Changing a nanobody against an antitoxin

The target is an antitoxin, or possibly one domain of it: MKTVPLSEAKDKLSSLVDEADKTHEIIQITRHGHPSAVLMSADDLESLQETIHWLSQPSIREDLEQAKRDIAENNTVSGEDLRREFGLPPR

The starting binder is a nanobody: EVQLVESGGGLVQTGGSLRLSCTASGSILIFNGMGWYRQVPGTQYELVAGIHLGVFTSYEDSVKGRFTISRDNAKNTLYLQMNSLKPEDTGMYYCAGFILETKTFSWGQGTQVTVSS

In silico complex, binder last:
Amino acid sequence: MKTVPLSEAKDKLSSLVDEADKTHEIIQITRHGHPSAVLMSADDLESLQETIHWLSQPSIREDLEQAKRDIAENNTVSGEDLRREFGLPPR
Amino acid sequence: EVQLVESGGGLVQTGGSLRLSCTASGSILIFNGMGWYRQVPGTQYELVAGIHLGVFTSYEDSVKGRFTISRDNAKNTLYLQMNSLKPEDTGMYYCAGFILETKTFSWGQGTQVTVSS
Repeated sequence: MKTVPLSEAKDKLSSLVDEADKTHEIIQITRHGHPSAVLMSADDLESLQETIHWLSQPSIREDLEQAKRDIAENNTVSGEDLRREFGLPPR
Repeated sequence: EVQLVESGGGLVQTGGSLRLSCTASGSILIFNGMGWYRQVPGTQYELVAGIHLGVFTSYEDSVKGRFTISRDNAKNTLYLQMNSLKPEDTGMYYCAGFILETKTFSWGQGTQVTVSS
């Protein structure tokens, strides 16, 4: 994460947008030394929203509990098997 | 495959503190999101705390203000600082890392946290 004051963000907006887009940098904008806004690429925002969705799915939580029980009975489960049990898309 | 190993669990009294660590066998920068899940016996997992794009944090309501998730990229380690612990925080705590491109989860094997009254 990169931090810039609002005055710098105003002067350099185009270059900060390019940096966010090309390098996936998250840019925190401060006012009077306090965090006030965040500049990020539109693609990173979409990725953030999708990632939160996957981490929060109730079915994934249920499937992991079952996978743990199966592991205890059957000794091993691979990462790919856990993905399938959680309803995750195949690779 | 990046492997995750949790540590720092144990027995602690109500009001106490623990710091959980999750160390990766490779760079944690591959994960779009990481989090701590916990299982109370007989229940499904719940996402206790998450960190996304390395900077955006989220917490379950019951732990807000008591728990802090953070990561150290140089040490490839995810942390959960747990303060003001309560008996209801007792459970097995699992570290997870998620790769959005492949929709792949990496899981640790868990560390037990037990909070006595």

The site is mostly helical, spanning target residues D44 to I71, with strand residues I26 and V38 and loop residues M1 and M40 alongside. The binder meets it with CDR2, CDR3 and framework side chains, including Y37, Y45, L47 and W107. Numbering is sequential along each chain and follows no antibody scheme. Every structure and change in binding here is predicted, not measured. Each mutant is compared with the working design, the best one so far, which is initially the starting binder.

Once F98T/F105Y is made, the binder is predicted to grip the target far more loosely. In CDR3, F98 lies against the target's T51, W54 and L55, and F105 against its L55 and I60. The mutant has no reliable pose. Removing one ring and adding a hydroxyl to the other may spoil this largely greasy patch, though either change could be responsible.

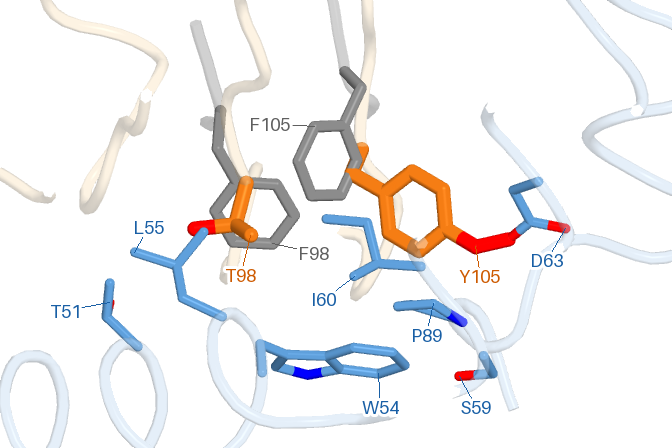
F98T/F105Y near target T51, W54, L55 and I60, with old side chains gray, new ones orange and target residues blue. These views use one predicted model apiece and draw its polar contacts as dashes; only those that persist from model to model count as bonds in the text.

If L29D/L100T is introduced, binding is expected to improve. CDR1 position 29 makes no lasting contact either way. In CDR3, T100 keeps the leucine's contact with target E50 but gives up S47. The binder's H52 gains a hydrogen bond to target T51 and its L53 reaches S47, while its V55 leaves I26. A smaller, polar residue may suit this polar stretch of helix, but D29 could also contribute. Both changes enter the working design.

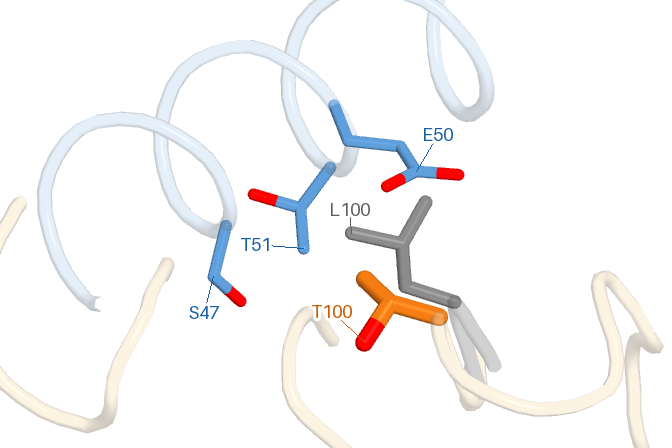
L100T beside target S47, E50 and T51, with the old binder laid onto the new pose.

L53Q/F105L greatly weakens predicted binding. The binder's L53, in CDR2, touches target I26, D44, S47 and L48, while F105 now covers W54, L55 and I60. No convincing pose remains. Glutamine may be too polar beside I26 and L48, and leucine may replace the ring poorly.

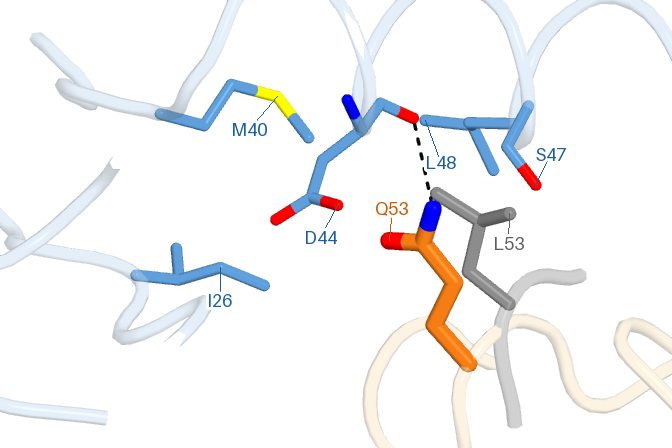
L53Q among target I26, D44, S47 and L48.

Under M34L/F98V, the modelled interaction is disfavoured. Position 34 in CDR1 only grazes target L55, before and after. V98 still touches target W54 and L55 but no longer reaches T51. The pose moves, separating binder F105 from target L55 and binder W107 from target I60. Valine is hydrophobic, but perhaps too short here.

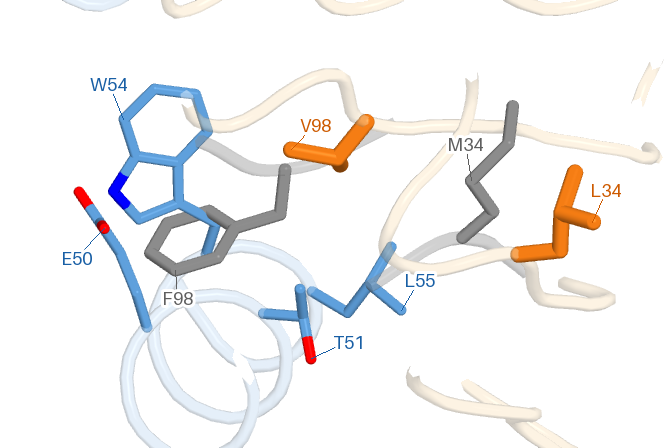
M34L/F98V near target T51, W54 and L55.

With H52Y in place, predicted binding is stronger. This CDR2 tyrosine touches target L48, T51, I52 and L55, as histidine did, but drops the hydrogen bond to T51, which the binder's T100 now supplies. Binder V55 regains target I26 and F105 trades W54 for D63, while L53 loses S47. The larger ring probably fills this mostly hydrophobic surface better. As a lone change, H52Y earns the credit, and it joins the working design.

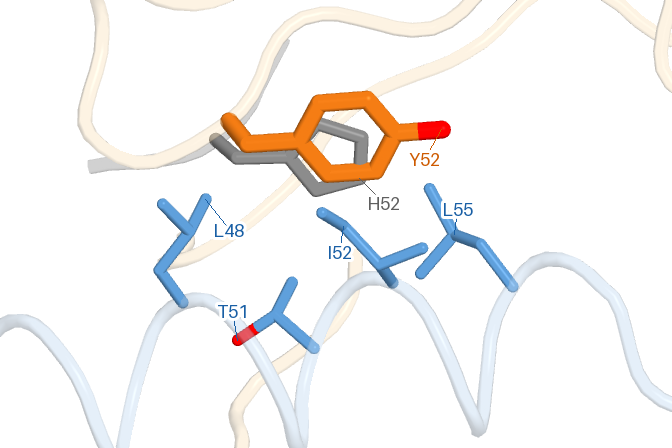
H52Y against target L48, T51, I52 and L55.

By the model's reckoning, N32L/G35F is a much weaker binder. Both positions are in CDR1, where N32 skims target S47 and T51 and G35 skims L55. The mutant finds no dependable pose. Slight contact need not mean spare room, and a ring replacing glycine may crowd its neighbours.

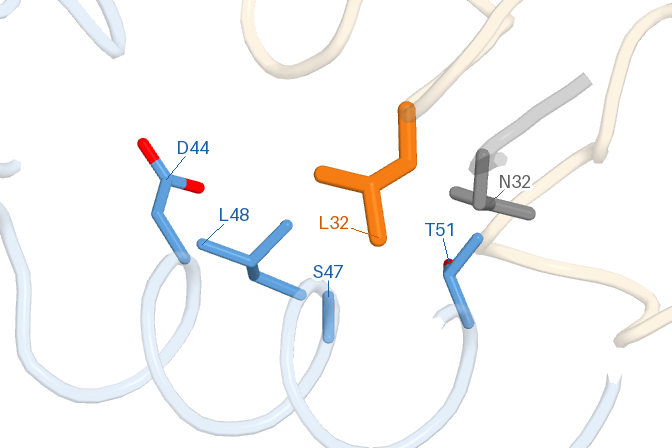
N32L near target S47, L48 and T51.

Once G33E/F98L is made, the predicted grip is far looser. The binder's G33, in CDR1, lies at the edge of contact with target T51 and L55, which F98 also covers. There is no trustworthy pose to inspect. Glutamate may force bulk and charge into the greasy patch just as the ring is withdrawn.

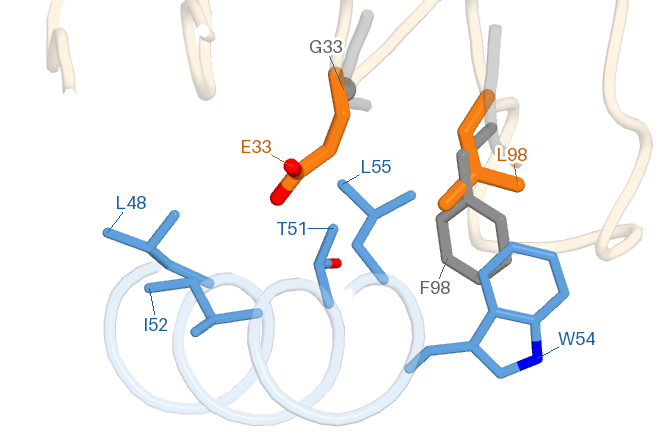
G33E/F98L near target T51, W54 and L55.

If G35Q/F98N is introduced, binding is expected to weaken sharply. Q35 reaches target L55, but N98 keeps only W54. Binder F56 and F105 pick up target V38 and W54 respectively, yet the framework suffers: Y37 loses its hydrogen bond to the target's L55 backbone, Y45 loses its bond to K68, and L47 leaves L55. Polar amides seem poor partners for that leucine.

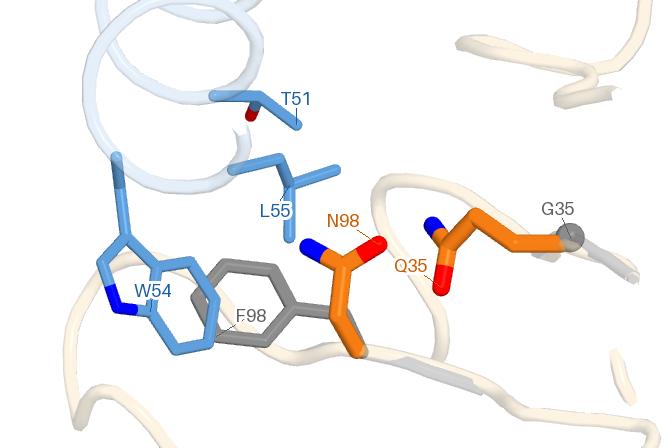
G35Q/F98N around target T51, W54 and L55, with the old binder laid onto the new pose.

F56I/K103L weakens modelled binding. In CDR2, I56 retains target I26 and L48 but loses M40. In CDR3, L103 stays on target W54 and meets L82 and R83, but cannot form the lysine's salt bridge to E50. The binder repositions, gaining contacts with target R61 and R83 while its Y45 loses L64 and a hydrogen bond to E65. The new contacts apparently do not repay the losses.

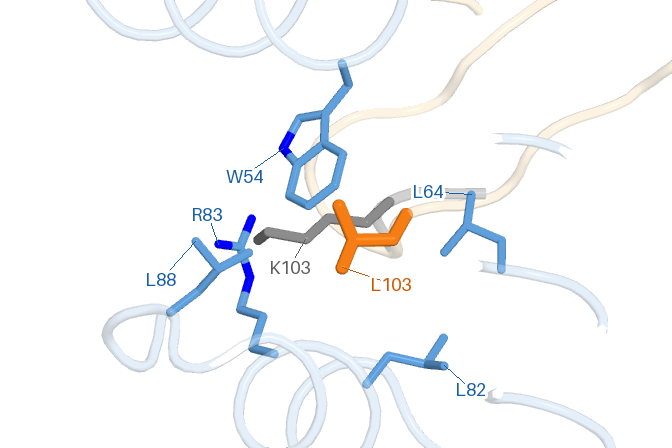
K103L near target W54, L82 and R83, with the old binder laid onto the new pose.

Under L53T/F105R, the predicted interaction is strongly disfavoured. Binder L53 rests on target I26, D44 and L48, and F105 on L55, I60 and D63. Arginine could in principle pair with D63, but no credible pose emerges. Both changes give up hydrophobic surface, which may be the cost.

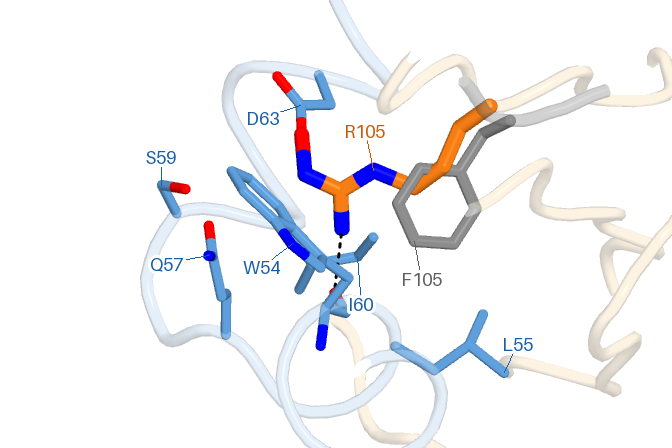
F105R near target W54, L55, I60 and D63.

With N32S/T100N in place, computed binding is stronger. Where N32 only brushed the helix, S32 sits against target T51 and hydrogen-bonds to it. Position 100 gives up target T51 and E50, and as asparagine bonds to S47 instead. Binder K103 settles against target E50, and F105 trades D63 for W54. The changes appear complementary, giving each target hydroxyl its own partner, and both are carried into the working design.

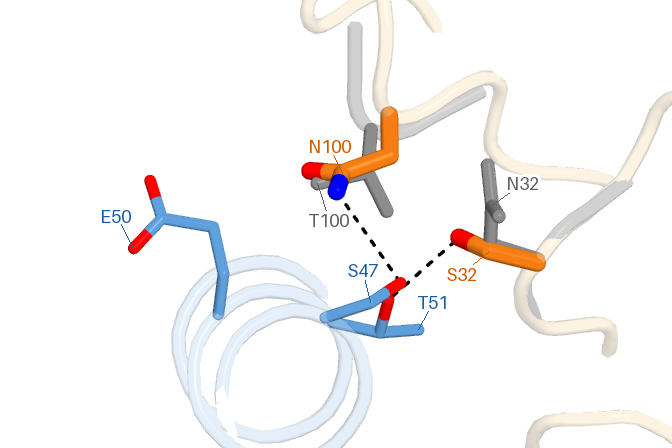
N32S/T100N beside target S47, E50 and T51.

By the model's reckoning, S32Y/N100K binds far more weakly. Y32 touches target S47 but forfeits the serine's hydrogen bond to T51. K100 still bonds to S47, while binder K103 no longer lies against target E50. Tyrosine may be too bulky, and neighbouring lysines may repel each other.

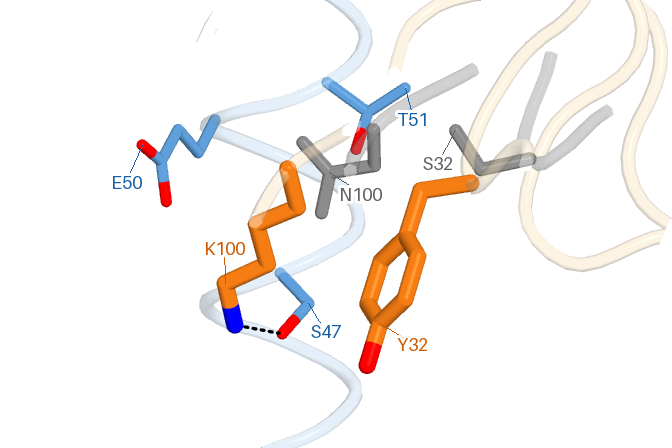
S32Y/N100K beside target S47, E50 and T51.

Once S32L/L53F is made, the binder is expected to hold more loosely. L32 hardly reaches target T51 and cannot offer it a side-chain hydrogen bond. F53 keeps the leucine's partners and adds target S47, but binder N100 loses its bond to S47 and W107 its bond to target D63. The lost polar contacts plausibly outweigh the extra packing.

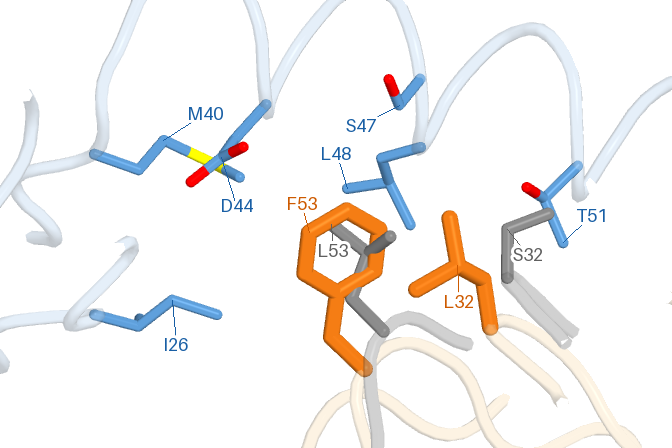
S32L/L53F near target I26, D44, S47, L48 and T51.

If S32Y/F105K is introduced, predicted binding falls steeply. Y32 again exchanges target T51 for S47. K105 keeps target I60 and forms a salt bridge with D63, but abandons W54 and L55, and binder W107 loses its bond to D63. The salt bridge does not rescue the mutant, though S32Y may account for much of the loss.

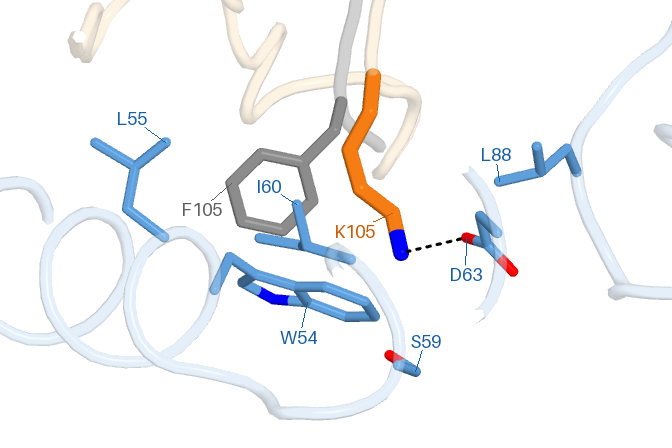
F105K near target W54, L55, I60 and D63.

G33R/F105R greatly weakens computed binding. Long, charged side chains replace the binder's glycine near target T51 and L55 and its ring on W54, L55 and I60. No pose can be placed with confidence. Crowding and buried charge are both plausible causes.

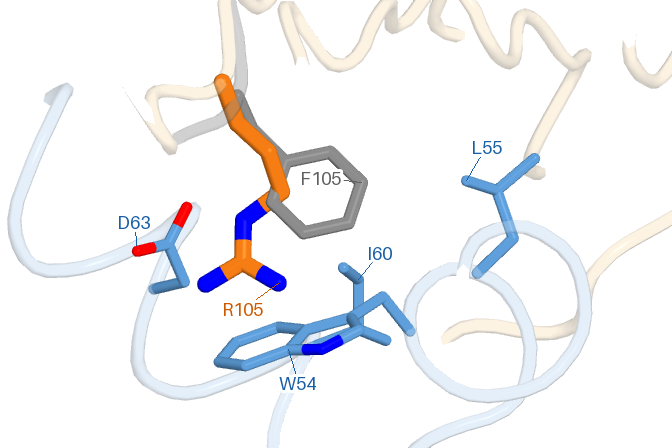
F105R near target W54, L55, I60 and D63, with the mutant laid onto the working design's pose.

Under Y52F/F105M, the modelled interaction is disfavoured. F52 keeps the tyrosine's contacts with target L48, T51, I52 and L55, whereas M105 holds L55 but lets go of W54 and I60. That points toward position 105, although the missing hydroxyl at 52 may matter too.

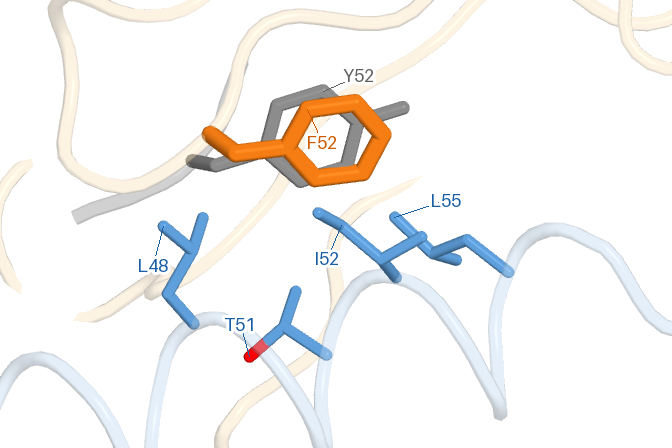
Y52F against target L48, T51, I52 and L55.

The best design carries L29D/N32S/H52Y/L100N. It is predicted to bind far better than the starting nanobody, with moderate confidence in its interface.

Its sequence is: EVQLVESGGGLVQTGGSLRLSCTASGSIDIFSGMGWYRQVPGTQYELVAGIYLGVFTSYEDSVKGRFTISRDNAKNTLYLQMNSLKPEDTGMYYCAGFINETKTFSWGQGTQVTVSS

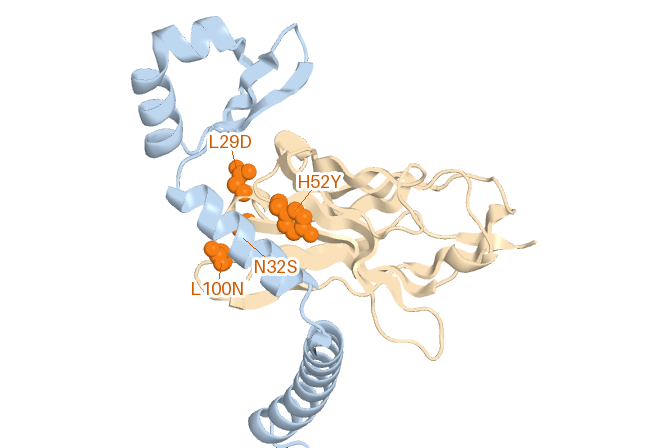
The final complex, with the target pale blue, the binder pale orange and side chains that differ from the start as orange spheres.

For this target, the predictions favour aromatic cover over the hydrophobic helical surface from L48 to I60: tyrosine at binder position 52 and phenylalanine at 98 and 105. Binder L53 and F56 extend that cover to target I26 and M40, while framework Y37, Y45, L47 and W107 hold the stretch from target L55 to A67. At the polar edge, they favour short hydrogen-bonding side chains, binder S32 for target T51 and N100 for S47, with K103 paired to E50.

They disfavour replacing the binder's rings at 98 and 105, putting large side chains at 32, enlarging G33 or G35, and making position 53 polar. Only H52Y is tested alone, so the other preferences are inferred from paired changes and are less certain position by position.